A binder for the HTH cro/C1-type domain-containing protein from Oscillospiraceae faces a chemically mixed surface, where aromatic and aliphatic side chains lie among amides and charged groups. It must cover the nonpolar patches without leaving polar groups unpaired. The binder here is a nanobody (VHH). All structures and binding effects come from computer modelling, and none is measured.

Target sequence: MKKEIRIPAYKRIWCKIRYYQQLNDITNETLAKYLNISVRTLSTYDKDAKNLTLGSIDGFLYNTGLSLEQLNTL

Starting nanobody: QVQLQESGGGLVQAGGSLRLSCAASGNISNILAMGWYRQAPGKERELVASILGRIDTNYADSVKGRFTISRDNAKNTVYLQMNSLKPEDTAVYYCAANDWRRLRPRLTRASDAAYWGQGTQVTVSS

Numbering runs sequentially along each chain rather than by an antibody scheme. All mutations are in the nanobody, and each variant is compared with the parent sequence, the best design up to that point.

## Variant 1: Arg104His

Arg104 lies in CDR3 and has no assignable contacts, since the starting nanobody cannot be placed reliably on the target. With histidine, predicted affinity falls. The placement stays uncertain, so no contact explains the loss.

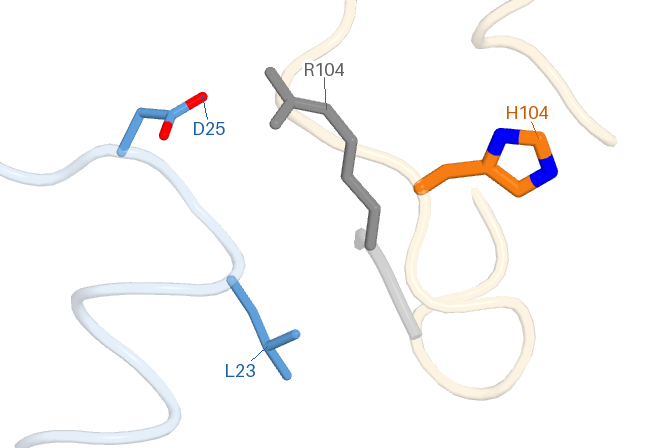
Arg104His near target Leu23 and Asp25, with the old side chain gray, the new one orange and target residues blue. Throughout, dashed lines are the polar contacts of just the one model drawn; the text follows the consensus of the predictions, so the two can differ.

## Variant 2: Pro105Ile

Isoleucine replaces CDR3 Pro105, whose partners are likewise unknown. Predicted affinity is essentially unchanged. Removing the proline ring does not by itself settle the binding mode.

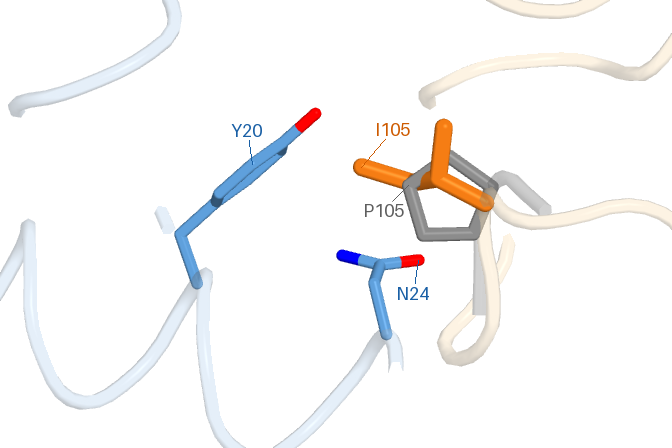
Pro105Ile with target Tyr20 and Asn24.

## Variant 3: Gly53Leu

This mutation adds a side chain at Gly53 in CDR2, another residue without defined contacts. It lowers predicted affinity. Leucine may restrict the loop, but the model is too uncertain to show this.

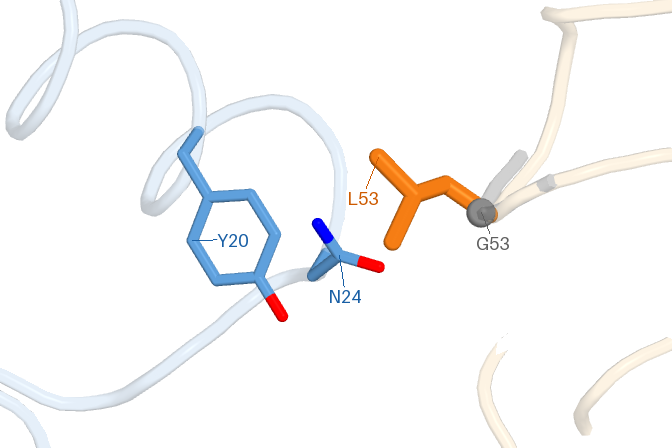
Gly53Leu near target Tyr20 and Asn24, with the old binder superposed on the new pose.

## Variant 4: Ile55Lys

A positive charge replaces CDR2 Ile55, which has no established partner. Predicted affinity falls, and the complex remains too poorly defined to give a reason.

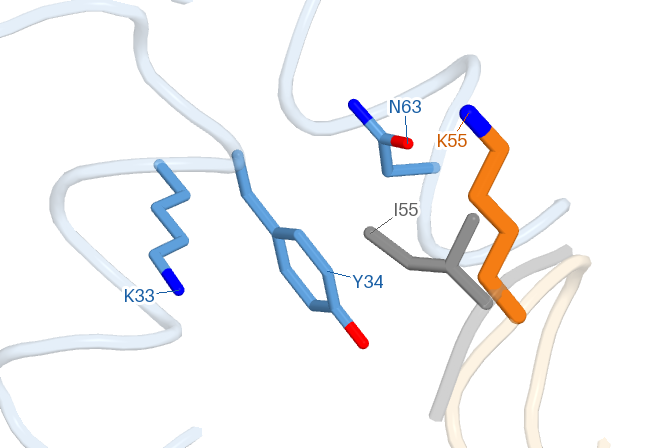
Ile55Lys with target Lys33, Tyr34 and Asn63.

## Variant 5: Arg54Ser

Arg54 of CDR2, also without known contacts, is shortened to serine. The result is a fall in predicted affinity. The arginine's reach or charge may matter, although neither structure is dependable.

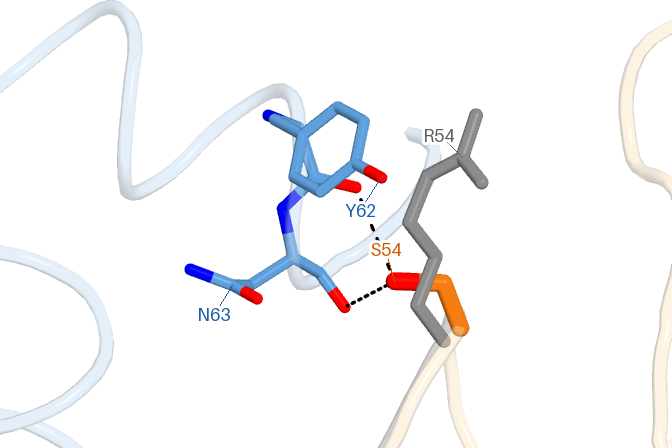
Arg54Ser with target Tyr62 and Asn63.

## Variant 6: Ser29Asn + Asp56Tyr + Leu103Met

These mutations lie in CDR1, CDR2 and CDR3, respectively, at positions with no defined partners. Together they reduce predicted affinity. No clear pose emerges, and their effects cannot be separated.

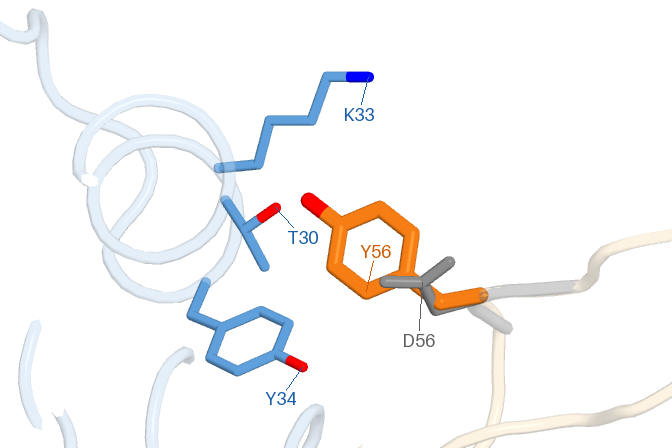
Asp56Tyr near target Thr30, Lys33 and Tyr34, with the old binder superposed on the new pose.

## Variant 7: Ile55Asp + Leu103Ile + Arg109Gly

Ile55 in CDR2 changes along with Leu103 and Arg109 in CDR3, none of which has assignable contacts. Predicted affinity rises, and this variant becomes the parent sequence.

The nanobody now adopts a defined pose. Asp55 forms a salt bridge with target Lys33 and a hydrogen bond with target Tyr34. Ile103 grazes target Leu23, while Gly109 makes no persistent contact. Charge pairing is a plausible contributor and would fit the earlier loss with lysine at 55, but no mutation can be credited alone.

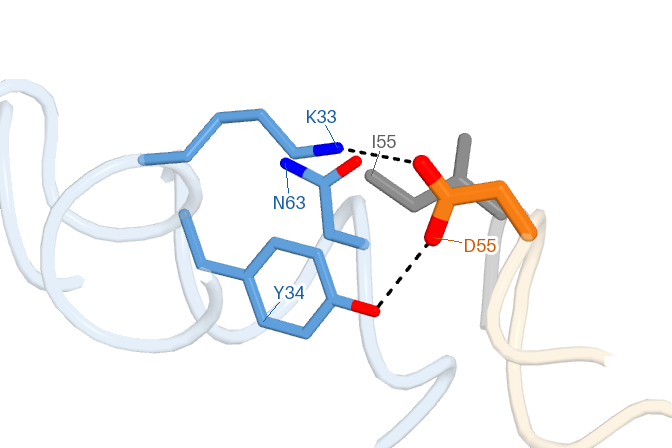
Ile55Asp with target Lys33, Tyr34 and Asn63.

## Variant 8: Leu52Tyr

In the parent sequence, CDR2 Leu52 rests against target Asn24 and Ile26. Tyrosine here makes predicted affinity fall sharply. The defined pose is lost, perhaps because the larger, rigid ring does not fit where leucine sits.

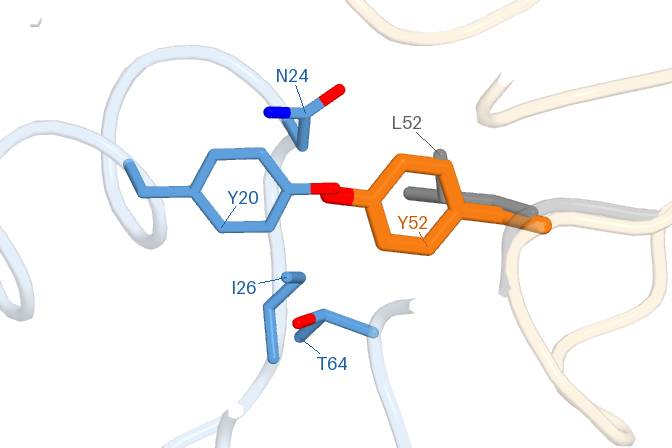
Leu52Tyr near target Tyr20, Asn24, Ile26 and Thr64, with the variant superposed on the earlier pose.

## Variant 9: Pro105Val

Valine replaces CDR3 Pro105, which lies against target Asn24. Predicted affinity rises substantially, and the mutation is carried forward.

The Val105 backbone hydrogen-bonds to target Asn24, and binder Arg104 gains a hydrogen bond to the backbone of target Leu23. Binder Leu52 loses its contact with Asn24. Proline lacks an amide hydrogen and constrains the chain, so replacing it probably lets the loop pair with the target. Isoleucine offers the same backbone yet made no difference in variant 2, possibly because that parent lacked a settled pose.

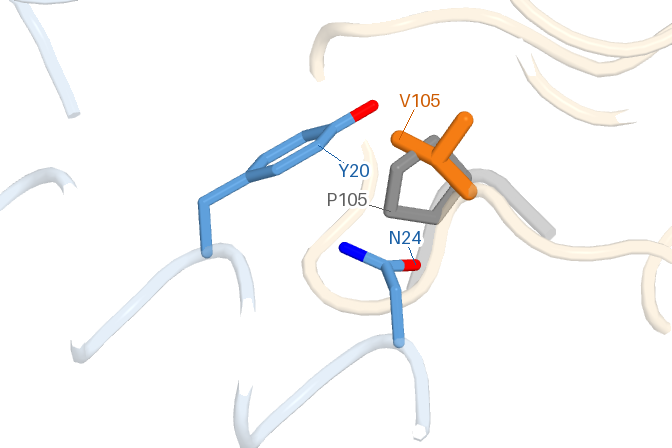
Pro105Val with target Tyr20 and Asn24.

## Variant 10: Arg54Phe

Binder Arg54 hydrogen-bonds to target Tyr62, lies along Tyr62 and Asn63, and pairs backbone to backbone with Asn63. A steep fall in predicted affinity follows its replacement by phenylalanine. The nanobody can no longer be placed reliably. The ring offers surface but no side-chain hydrogen bonds, which suggests that bulk is insufficient here.

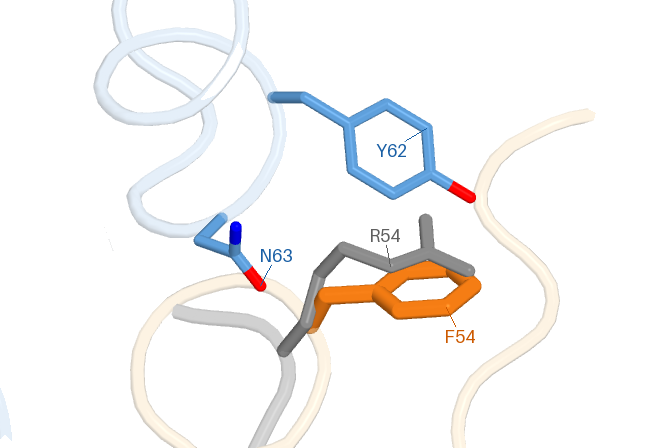
Arg54Phe with target Tyr62 and Asn63.

## Variant 11: Trp100Asp

CDR3 Trp100, which leans on target Gln70, Thr73 and Leu74, becomes aspartate. Predicted affinity rises, making this the new parent sequence.

Asp100 has no lasting target contact, and the gains appear elsewhere. Binder Asn30 hydrogen-bonds to target Gln70, while binder Ile103 meets target Tyr19 and forms a backbone hydrogen bond with Asn24. Binder Arg106 gives up some packing against Asn24. The bulky indole may have kept neighboring residues from seating well.

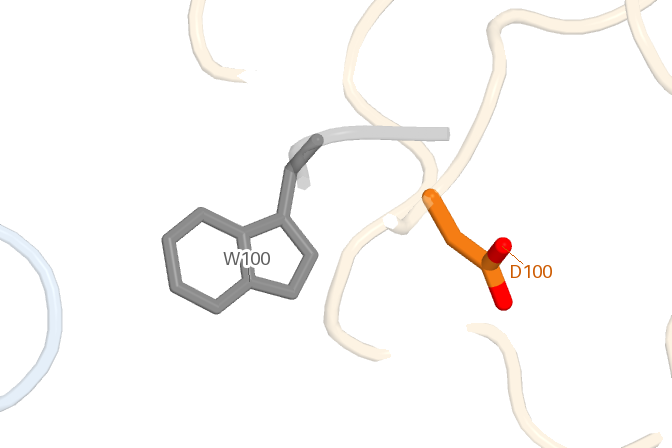
Trp100Asp, with the old binder superposed on the new pose and no target residue close enough to draw.

## Variant 12: Arg106Lys

CDR3 Arg106 hydrogen-bonds to the backbone of target Asn24 and Asp25, lies against Asp25, and also bonds to Asn24 through its own backbone. With lysine in its place, predicted affinity falls.

Lys106 keeps the bond made by its backbone and touches both target residues, and binder Leu52 regains contact with target Asn24. The bonds to the target backbone disappear, however. Since the charge is conserved, the loss probably reflects the guanidinium group's ability to donate hydrogen bonds in several directions.

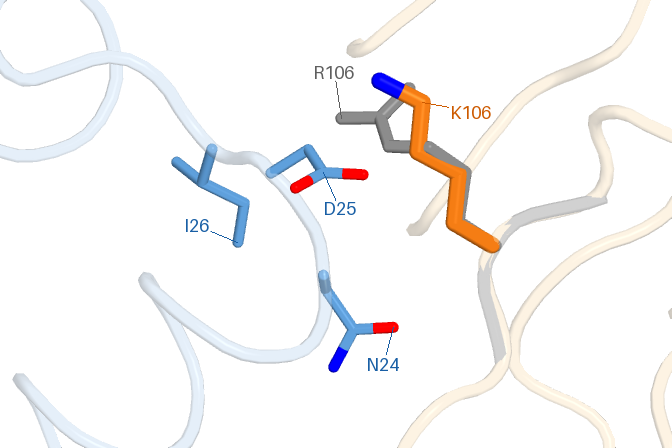
Arg106Lys with target Asn24, Asp25 and Ile26.

## Variant 13: Arg54Asn

Binder Arg54 now bonds to both the side chain and backbone of target Tyr62, while retaining its packing there and its contacts with Asn63. Changing it to asparagine lowers predicted affinity greatly. The pose becomes uncertain. Taken with serine and phenylalanine, this suggests that the position needs length and positively charged hydrogen-bond donors together.

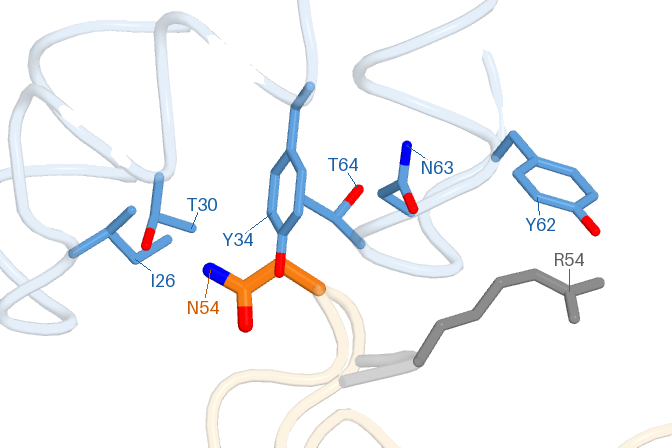
Arg54Asn near target Tyr34, Tyr62 and Asn63, with the variant superposed on the earlier pose.

## Variant 14: Asn30Arg

Arginine replaces CDR1 Asn30, a hydrogen-bond partner of target Gln70. Predicted affinity holds about level, and the parent sequence is retained. Arg30 only brushes target Leu66, Ser67 and Gln70, so the original hydrogen bond seems dispensable or is offset by these light contacts.

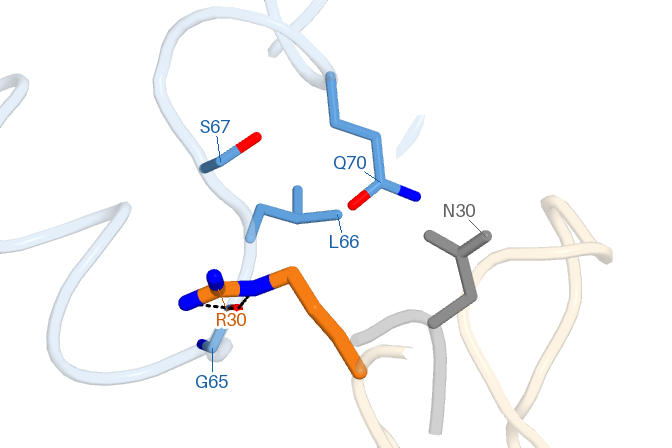
Asn30Arg with target Gly65, Leu66, Ser67 and Gln70.

## Variant 15: Arg54Asn + Arg104Lys + Arg106Gly

Binder Arg54 engages target Tyr62 and Asn63, and Arg106 engages target Asn24 and Asp25. Arg104 bonds to the backbone of target Leu23 and forms a salt bridge with Asp25. When all three change, predicted affinity falls steeply. No reliable pose remains. Arg54Asn alone has a similar effect, so little can be inferred about the other mutations.

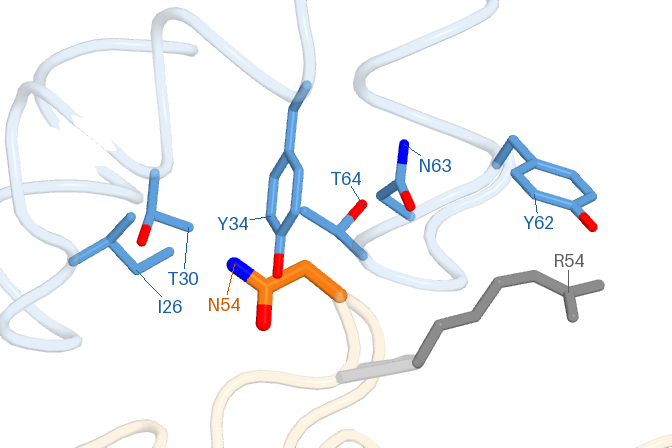
Arg54Asn near target Tyr34, Tyr62 and Asn63, with the triple variant superposed on the earlier pose.

## Variant 16: Asp55Ile + Ile103Ala + Val105Pro

Binder Asp55 pairs with target Lys33 and Tyr34, and Ile103 covers target Tyr19, Leu23 and Leu74. The backbones of Ile103 and Val105 both bond to target Asn24. The combination brings a large fall in predicted affinity.

Ile55 merely rests on target Lys33 and Tyr34, Ala103 skims Leu23 and Asn24, and Pro105 contacts Tyr20 and Asn24 without the hydrogen bond. Binder Arg106 also loses its hold on target Asp25. New contacts from binder Leu52 to target Asn24 and binder Asp100 to target Gln70 do not compensate. Lost polar bonds and reduced nonpolar cover probably contribute, in unknown proportions.

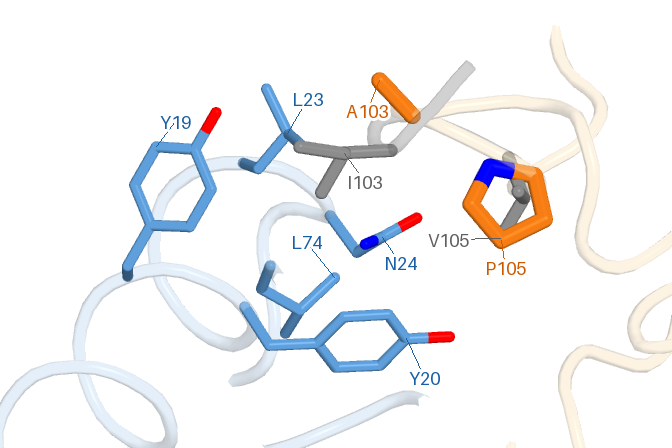
Ile103Ala and Val105Pro with target Tyr19, Tyr20, Leu23, Asn24 and Leu74.

## What the predictions favor

The best design is variant 11, carrying Ile55Asp + Trp100Asp + Leu103Ile + Pro105Val + Arg109Gly. Its predicted affinity is far above that of the start, and its interface is modelled with confidence.

Final nanobody: QVQLQESGGGLVQAGGSLRLSCAASGNISNILAMGWYRQAPGKERELVASILGRDDTNYADSVKGRFTISRDNAKNTVYLQMNSLKPEDTAVYYCAANDDRRIRVRLTGASDAAYWGQGTQVTVSS

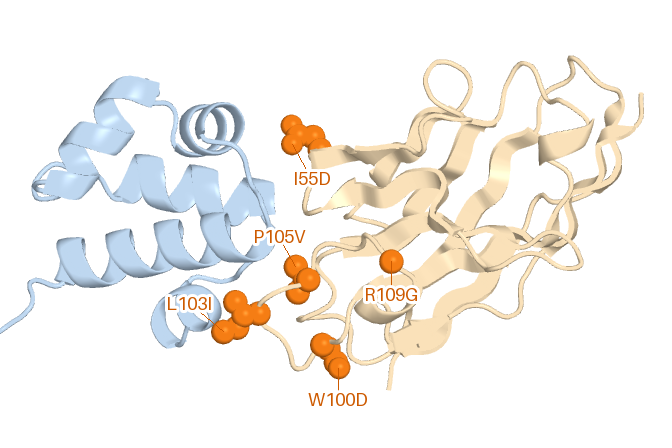
The final complex, with the target pale blue, the binder pale orange and side chains that differ from the start shown as orange spheres.

In CDR3, the predictions favor a loop that hydrogen-bonds along target Leu23, Asn24 and Asp25, with valine rather than proline at 105 and arginines at 104 and 106. Isoleucine at 103 supplies nonpolar cover for target Tyr19, Leu23 and Leu74, although it is never tested alone.

In CDR2, they favor arginine at 54 against target Tyr62 and Asn63, and leucine at 52 against target Ile26. An acidic residue at 55 suits target Lys33 and Tyr34, though aspartate is tested only in combination. CDR1 adds contacts from Leu32 to target Gly65 and Leu66, and from Ser29 and Asn30 to target Gln70, with position 30 tolerating arginine.

The predictions argue against bulky aromatics at binder positions 52, 54 and 100, short polar residues at 54, and lysine at 55. They also disfavor trading an interface arginine for another basic residue, even lysine at 106.